Interviewer: What surface does this binder cover on its target, a Rha family transcriptional regulator from Sphingomonas?

The target sequence is: MDMTACIAVDSREIARAFGRRHHNVLAAIDLVLRQCPAAVPHYRFEYHPVTAGLGGTRYVRHALIDREGFMLLAMSFPSTQRDTALTLALTLIGPSSLTAS

The starting minibinder, 90 residues long, is: MSRAERVRAQARAEAGLSPEGRLEEVRRFRMPDGLEITIYRVDDPADRSSYLFYLVTVGDTIIDIGLYKNRPVSPDEIEAEVREWYRRHQ

Co-folded model of the target and the binder:
């Protein structure tokens, strides 16, 4: 299944928005998936290549996360970051699809 | 399956090893924030390759991998490069 047809947020953007190290965001995602395996389709892991020293290549692991995946992940963060989570949901995932009158 | 077995299985997958390929841990060290780096020697007779490959993990979560295919590097060189990268990204 290709989730590129949906609005998705990068785990690196989540890390910046929540003021967290990216590896902590990745660990939080793994915890969600361990606790709720049904959530797997909401997370797409990819590797972003960067040049490493010594002529090597480093592959930075990151996740693309859809709306449902983000809501599950945000539930794992402390309530003190609720405003940050709400802001990210409104700016990256978009508003409700409720019909405006 | 243990954490170590899960990480090793993932390491084989990321290295793309054939069934005959071998993965030997040659070094393991930790960074201040609990990041763990495992350097493997990959030896795969199917494509006549031998190289060093590393994983960066937190628990059993893979953060990064590094690949030094077709370039002779030592575990000491890899460790120095990884420590410098972490220093810049803390």
């Amino acid at each position: 299944m290709d989730m590129t047809a949906c609005i998705a947020v990068d785990s690196r953007e989540i890390a910046r928005a929540f003021g967290r190290r990216h590896h902590n965001v990745l660990a939080a995602i793994d915890l969600v998936l361990r606790q709720c395996p049904a959530a797997v389709p909401h997370y797409r892991f990819e590797y972003h290549p960067v040049t490493a020293g010594l002529g090597g290549t480093r592959y930075v692991r990151h996740a693309l996360i859809d709306r449902e995946g983000f809501m599950l992940l945000a539930m794992s963060f402390p309530s003190t970051q609720r405003d940050t989570a709400l802001t990210l949901a409104l700016t990256l995932i978009g508003p409700s699809s409720l019909t405006a009158s | 399956m243990s954490r170590a077995e899960r990480v090793r299985a993932q390491a084989r997958a990321e290295a793309g090893l054939s069934p005959e390929g071998r993965l030997e841990e040659v070094r393991r060290f930790r960074m201040p924030d609990g990041l763990e780096i495992t350097i493997y020697r990959v030896d795969d007779p199917a494509d006549r390759s031998s190289y060093l490959f590393y994983l960066v993990t937190v628990g059993d979560t893979i953060i990064d991998i590094g690949l030094y295919k077709n370039r002779p590097v030592s575990p000491d060189e890899i460790e120095a490069e990884v420590r410098e990268w972490y220093r810049r990204h803390q």

Designer: It covers an exposed strand edge, target T57 to R61, together with nearby Y47, the turn around L54, and a helix bearing H23, L26, A27 and D30. Every structure and outcome here is computed, and none is measured.

The binder's fourth strand pairs with that edge through backbone hydrogen bonds from I63, I65 and L67. At one end, binder L35, V58 and T61 rest against the target helix. At the other, binder Y68 and E81 meet the turn.

Interviewer: What happens with I62→Q and Y68→L?

Designer: The pair is predicted to be very harmful, leaving no reliable bound arrangement. In the starting design, binder I62 lies against target R61, and the Y68 ring covers target L54 and G56. A more polar side chain and a smaller one may loosen both ends of the pairing strand.

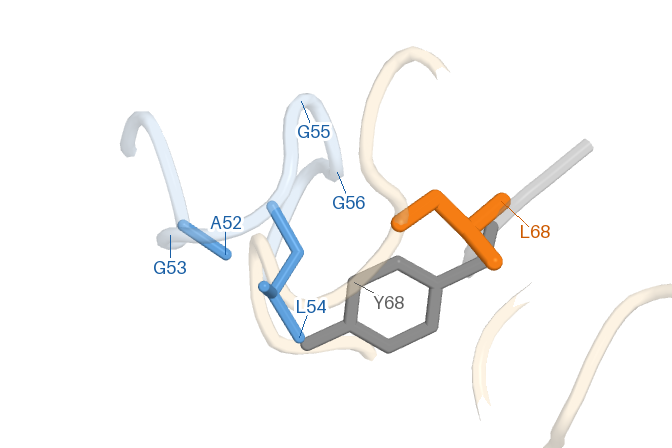
Binder Y68→L is overlaid on the earlier pose near target A52 to G56, with the old side chain gray, the new one orange and target residues blue. Dashes in these pictures mark polar contacts in a single prediction; the text follows the consensus of the predictions, so the two can differ.

Interviewer: How about Q10→R with E81→W?

Designer: This candidate is predicted to be helpful and becomes the best design so far. In the binder's second helix, W81 gives up a salt bridge to target R58 and a hydrogen bond to G53, spreading its ring over A52, G53 and L54. In the first helix, R10 approaches the like charge of target R61, where glutamine had no steady contact. The broader packing may explain the gain, but neither edit is tested alone.

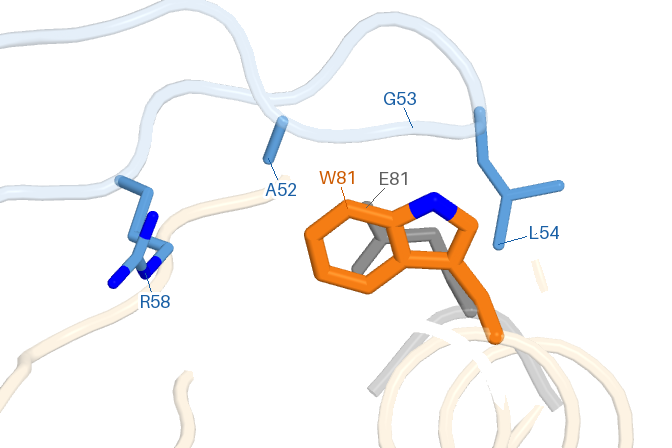
Binder E81→W is shown with target A52, G53, L54 and R58.

Interviewer: On that design, what do E77→Q and H89→L do?

Designer: They are predicted to be severely harmful, and the binder can no longer be placed with confidence. Both sit in its second helix, where E77 only grazes target L54 and H89 grazes R21. Such faint contacts don't explain the result.

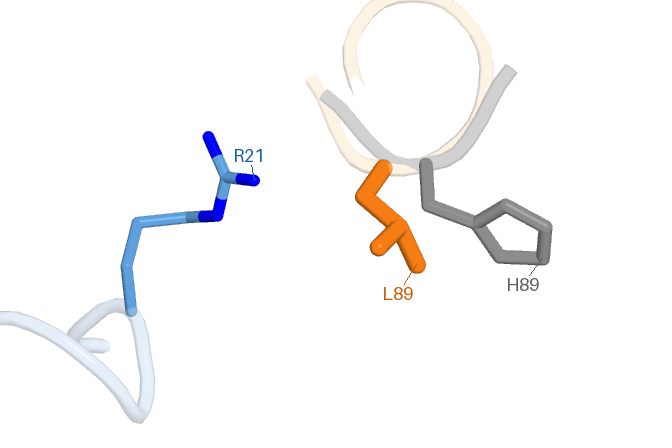
Binder H89→L is overlaid on the earlier pose beside target R21.

Interviewer: And T61→I with G66→E?

Designer: That combination is predicted to be very harmful, with no dependable pose. Isoleucine lacks the hydroxyl through which binder T61 can hydrogen-bond to target D30. Glutamate adds bulk and charge where G66 just brushes target T57 and R58. Either could disturb the pairing strand.

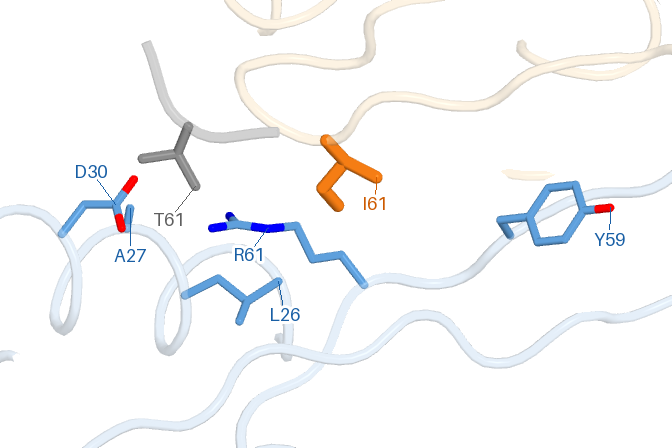
Binder T61→I is superimposed on the earlier pose near target L26, A27 and D30.

Interviewer: What comes of L35→H and I63→W?

Designer: Together they are predicted to be highly harmful, and no convincing complex forms. Binder L35 and I63 both lean on target H23, while I63 also touches L26 and pairs with the R61 backbone. A polar histidine and a bulky tryptophan may fit poorly in place of these aliphatic side chains.

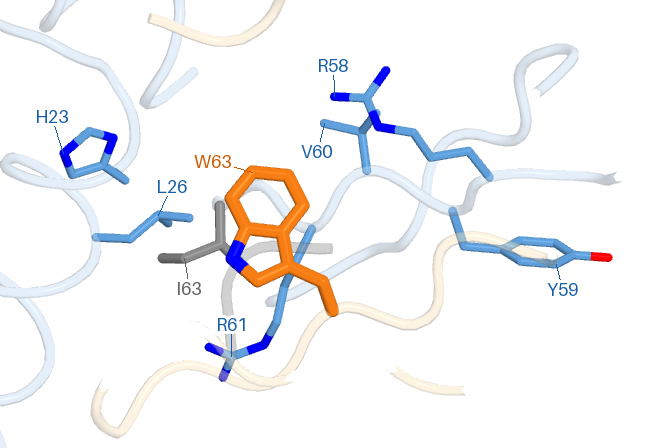
Binder I63→W is overlaid on the earlier pose with target H23, L26 and R61.

Interviewer: Suppose the edits are E14→K and Y68→F?

Designer: The effect is predicted to be very harmful, leaving the pose uncertain. Binder E14 hydrogen-bonds to target Y47, and Y68 to the backbone of G53. Lysine reverses the charge of the former, and phenylalanine removes the hydroxyl of the latter, so lost polar contacts are a plausible cause.

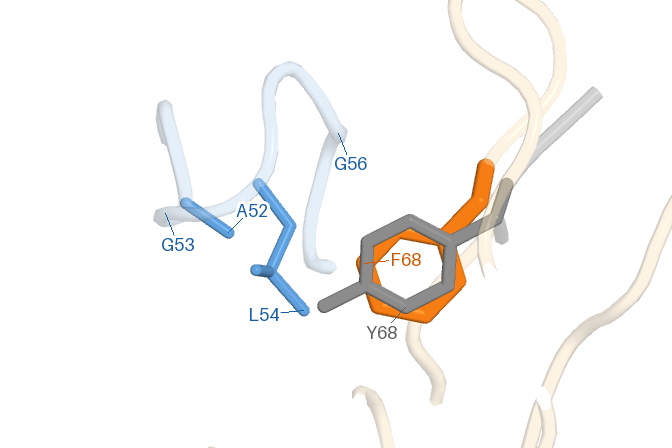
Binder Y68→F appears beside target G53, L54 and G56.

Interviewer: What about L67→R with W81→E?

Designer: This pair is predicted to be greatly helpful, so the best design so far now carries R10, R67 and the original E81. The glutamate recovers its salt bridge to target R58 and its hydrogen bond to the G53 backbone. Binder R67 keeps the backbone pairing with target T57 but loses leucine's contact with Y59. Nearby, binder Y54 gains a hydrogen bond to R58, while D64 trades its R58 salt bridge for a bond to the target's R61 backbone. This rearranged polar network may help, though the credit can't be divided between the edits.

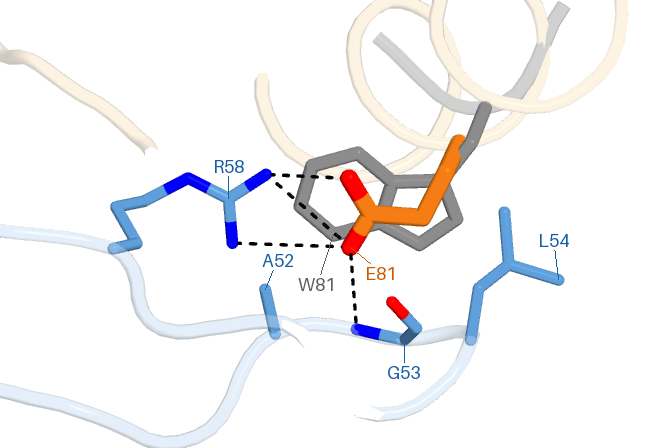
Binder W81→E is drawn with target A52, G53, L54 and R58.

Interviewer: How do D64→L and I65→Q fare?

Designer: They are predicted to be harmful. Binder L64 lies against target R58 but loses the hydrogen bond to R61. Q65 keeps its contacts with target Y47 and Y59 and even adds a hydrogen bond to Y47. Those aromatic rings may still prefer a hydrophobic neighbor, and elsewhere binder D33 and Y68 lose hydrogen bonds.

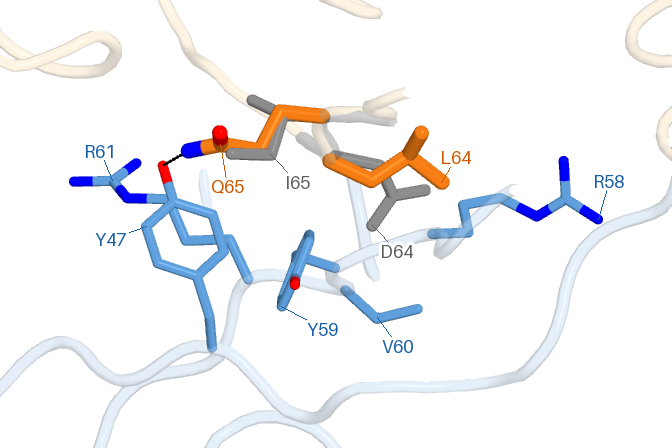
Binder D64→L and I65→Q are shown among target Y47, R58, Y59 and R61.

Interviewer: And if I65→Q comes with G66→E?

Designer: That candidate is predicted to be very harmful, yielding no trustworthy pose. It makes the side chain against target Y47 and Y59 polar, and puts another acid near target R58 while binder D64 is still present. Either change could be responsible.

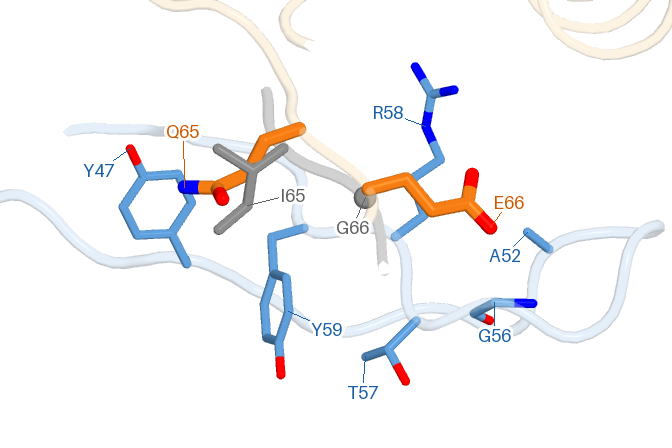
Binder I65→Q and G66→E appear with target Y47, T57, R58 and Y59.

Interviewer: What follows from E81→K and W85→Y?

Designer: These edits are predicted to be strongly harmful. Binder K81 touches target L54 but loses the bonds to G53 and R58, and Y85 reaches R58 without covering V60 as tryptophan does. Replacing an arginine's acidic partner with a positive charge probably contributes, as may the smaller ring.

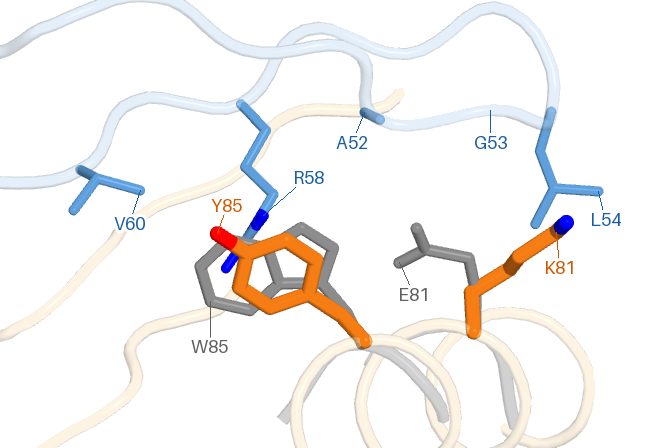
Binder E81→K and W85→Y are drawn near target G53, L54, R58 and V60.

Interviewer: How does R67→K with Y68→M compare?

Designer: It is predicted to be very harmful. Binder K67 retains the backbone pairing with target T57 and adds contact with Y59. M68 still meets target L54 and G56, but loses tyrosine's hydrogen bond to G53 and its contact with G55. This glycine-rich turn exposes its backbone, which may suit a flat ring with a hydroxyl better than a flexible chain.

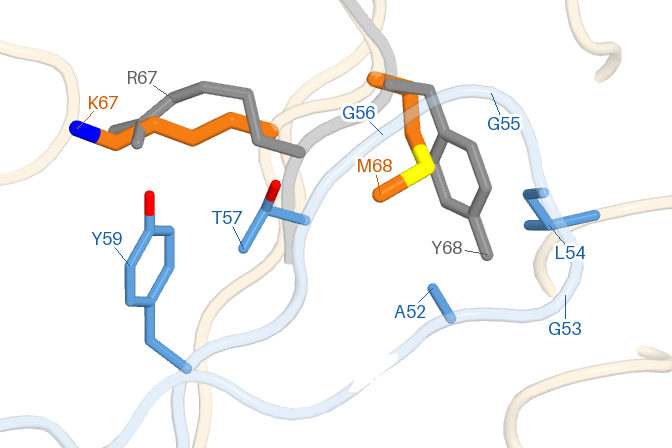
Binder R67→K and Y68→M are shown with target G53 to T57 and Y59.

Interviewer: What do R10→T and D33→N bring?

Designer: The change is predicted to be harmful. Binder T10 avoids the like charge of target R61 but makes no steady contact. In a binder loop, N33 loses aspartate's salt bridge to target R21 and the backbone hydrogen bond to H23. Those losses may outweigh any relief from repulsion.

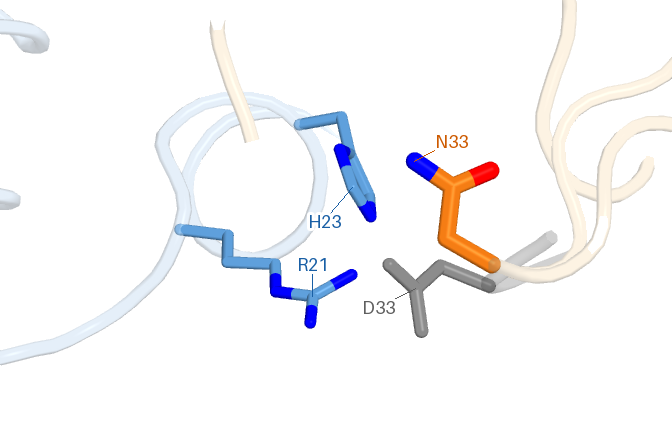
Binder D33→N appears beside target R21 and H23.

Interviewer: And D60→E with V82→L?

Designer: Though conservative, they are predicted to be harmful. Binder D60 only skims target D30, and E60 has no stable partner, while position 82 hardly reaches target R58 with either side chain. Binder D64 swaps its R61 hydrogen bond for contact with R58, but the edited residues' own contacts offer little explanation.

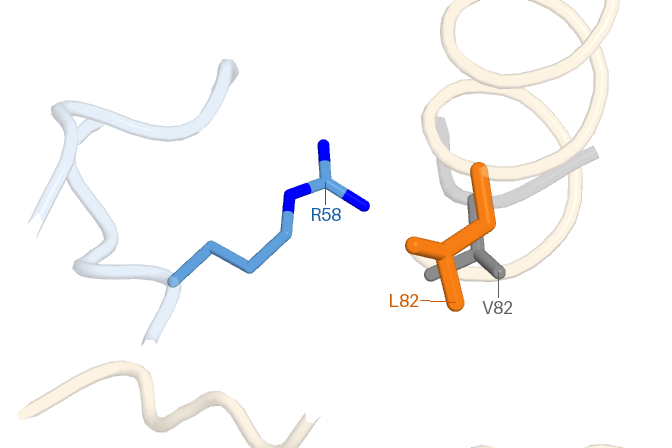
Binder V82→L is shown with target R58.

Interviewer: What is the prediction for R67→F and E81→D?

Designer: The pair is predicted to be harmful. Binder F67 keeps the strand pairing and touches target Y59, and D81 preserves glutamate's contacts with G53 and R58. However, binder D64 and Y68 lose their hydrogen bonds to the target backbone. Perhaps the shorter acid or the new ring shifts the surrounding fit.

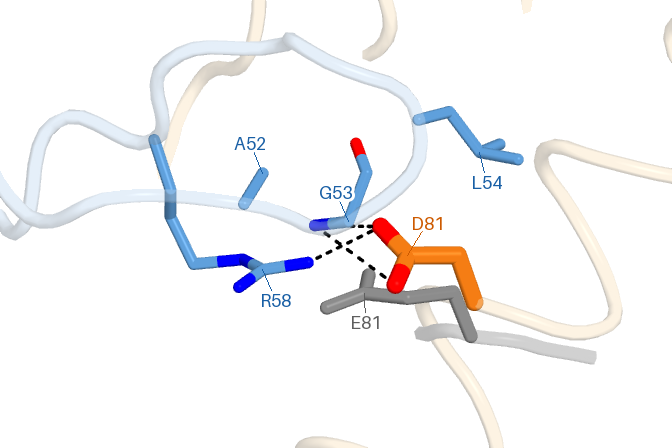
Binder E81→D is drawn beside target G53, L54 and R58.

Interviewer: What if D64→L is paired with G66→E?

Designer: That is predicted to be helpful, and both edits join the best design so far. Binder L64 exchanges a hydrogen bond to target R61 for packing against R58 and V60. E66 lies along R58 and forms a salt bridge, which glycine cannot do. Binder R10 also gains a salt bridge to target D30, although some contacts go, including binder I63's with L26.

Each edit appears earlier in losing candidates with other partners. One reading is that the acid works at 66 once it leaves 64, avoiding crowded negative charges on the same face of the strand. Another is that those partners, T61→I and I65→Q, cause the harm.

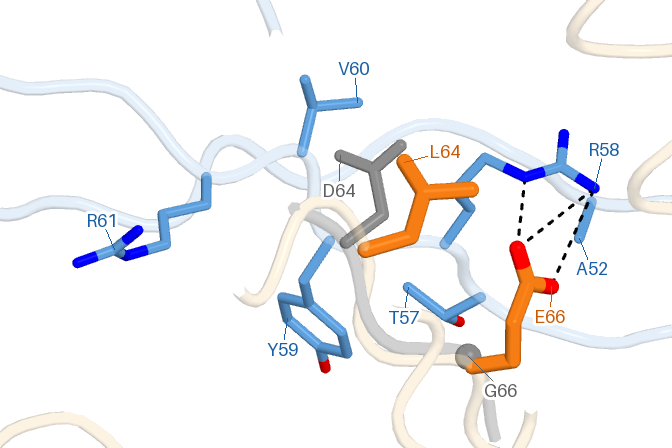
Binder D64→L and G66→E are shown along target T57 to R61.

Interviewer: From there, what about L35→R and I62→G?

Designer: They are predicted to be severely harmful, with no reliable placement of the binder. Arginine puts a charge where leucine rests on target H23. Glycine removes the side chain lying against target R61 and may make the pairing strand too flexible.

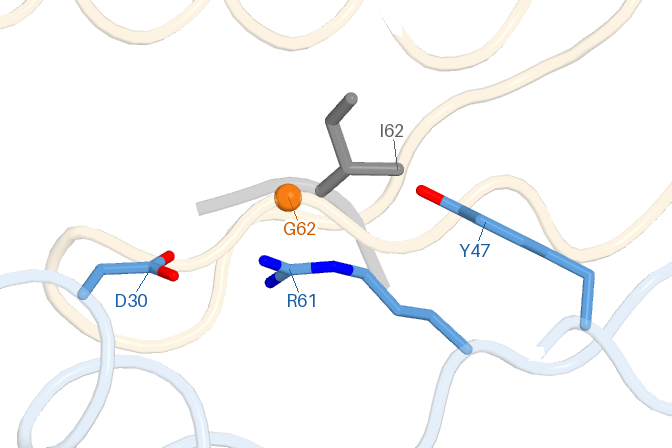
Binder I62→G is overlaid on the earlier pose near target D30, Y47 and R61.

Interviewer: How do E14→A and I63→Y turn out?

Designer: This candidate is predicted to be very harmful, and its pose is unresolved. In the best design so far, binder E14 touches target F45, hydrogen-bonds to Y47 and forms a salt bridge with R61. Alanine's side chain can make neither bond, and tyrosine at 63 may be too large beside target H23.

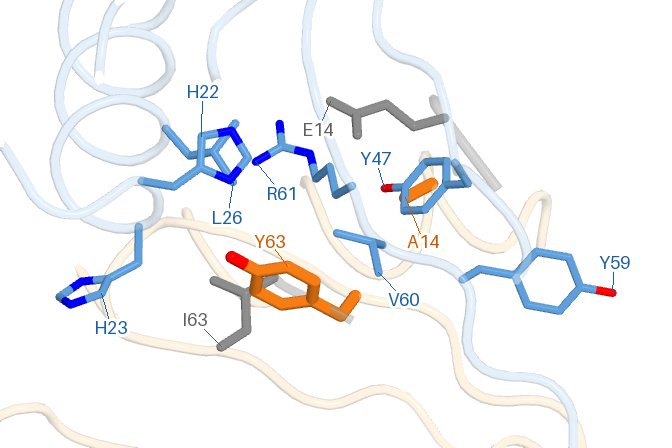
Binder E14→A and I63→Y are superimposed on the earlier pose with target H23, L26, Y47 and R61.

Interviewer: And R6→E with E14→D?

Designer: The combination is predicted to be highly harmful. Binder E6 turns a like-charge approach to target R34 into a salt bridge. But the shorter D14 keeps only target Y47, losing F45 and R61, and the salt bridges from binder R10 to D30 and binder D60 to R34 disappear. The new charge pair seems to be poor compensation.

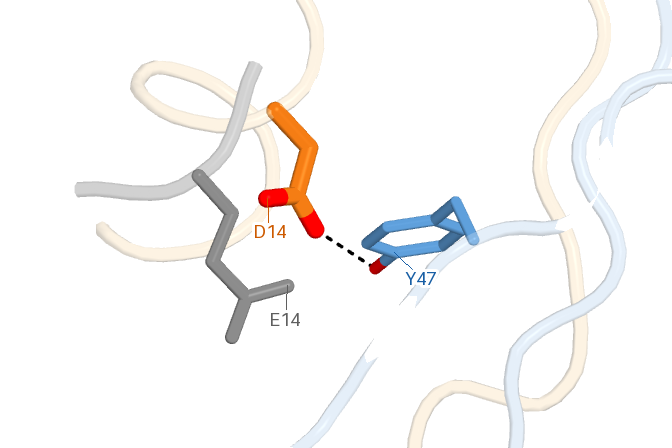
Binder E14→D is shown beside target Y47, with the old binder laid onto the new pose.

Interviewer: What happens with R10→Y and E66→S?

Designer: These are predicted to be very harmful, giving no credible bound arrangement. They remove the charges that pair binder R10 with target D30 and binder E66 with target R58, which suggests that at least one of those bridges matters.

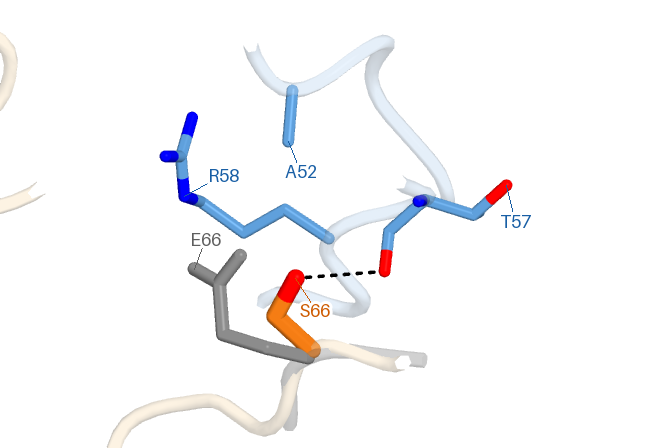
Binder E66→S appears with target A52, T57 and R58.

Interviewer: Which design comes out best overall?

Designer: The one carrying Q10→R, D64→L, G66→E and L67→R. It is predicted to be far better than the start, and its interface is modelled with confidence.

Its sequence is: MSRAERVRARARAEAGLSPEGRLEEVRRFRMPDGLEITIYRVDDPADRSSYLFYLVTVGDTIILIERYKNRPVSPDEIEAEVREWYRRHQ

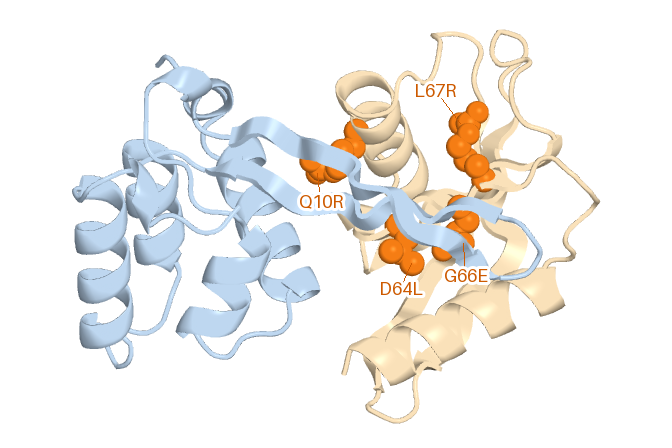
The whole final complex shows the target in pale blue and the binder in pale orange, with side chains that differ from the start as orange spheres.

Interviewer: So what does this target want from a binder?

Designer: The predictions favor a strand that pairs with the target's edge through the backbones of binder positions 63, 65 and 67. Because the edits come in pairs, side-chain preferences are inferences. The favored strand has threonine at 61 for target D30, then aliphatic residues from 62 to 65 against target H23, Y47 and R58 to R61. It continues with glutamate at 66, provided alongside leucine at 64, arginine at 67, and tyrosine at 68 over the target's L54 turn.

Around the strand, they favor acids that reach the target's arginines: binder E14 for R61, D33 for R21, D60 for R34, and E66 and E81 for R58. Binder R10 complements target D30, while binder L35 and W85 cover target H23 and R58 respectively.

They argue against large aromatics at binder position 63, polar replacements at 35, 62 or 65, glycine at 62, replacing Y68, and shortening or reversing the acids at 14 and 81. Even a new hydrogen bond or salt bridge can accompany a worse prediction when contacts around it are lost.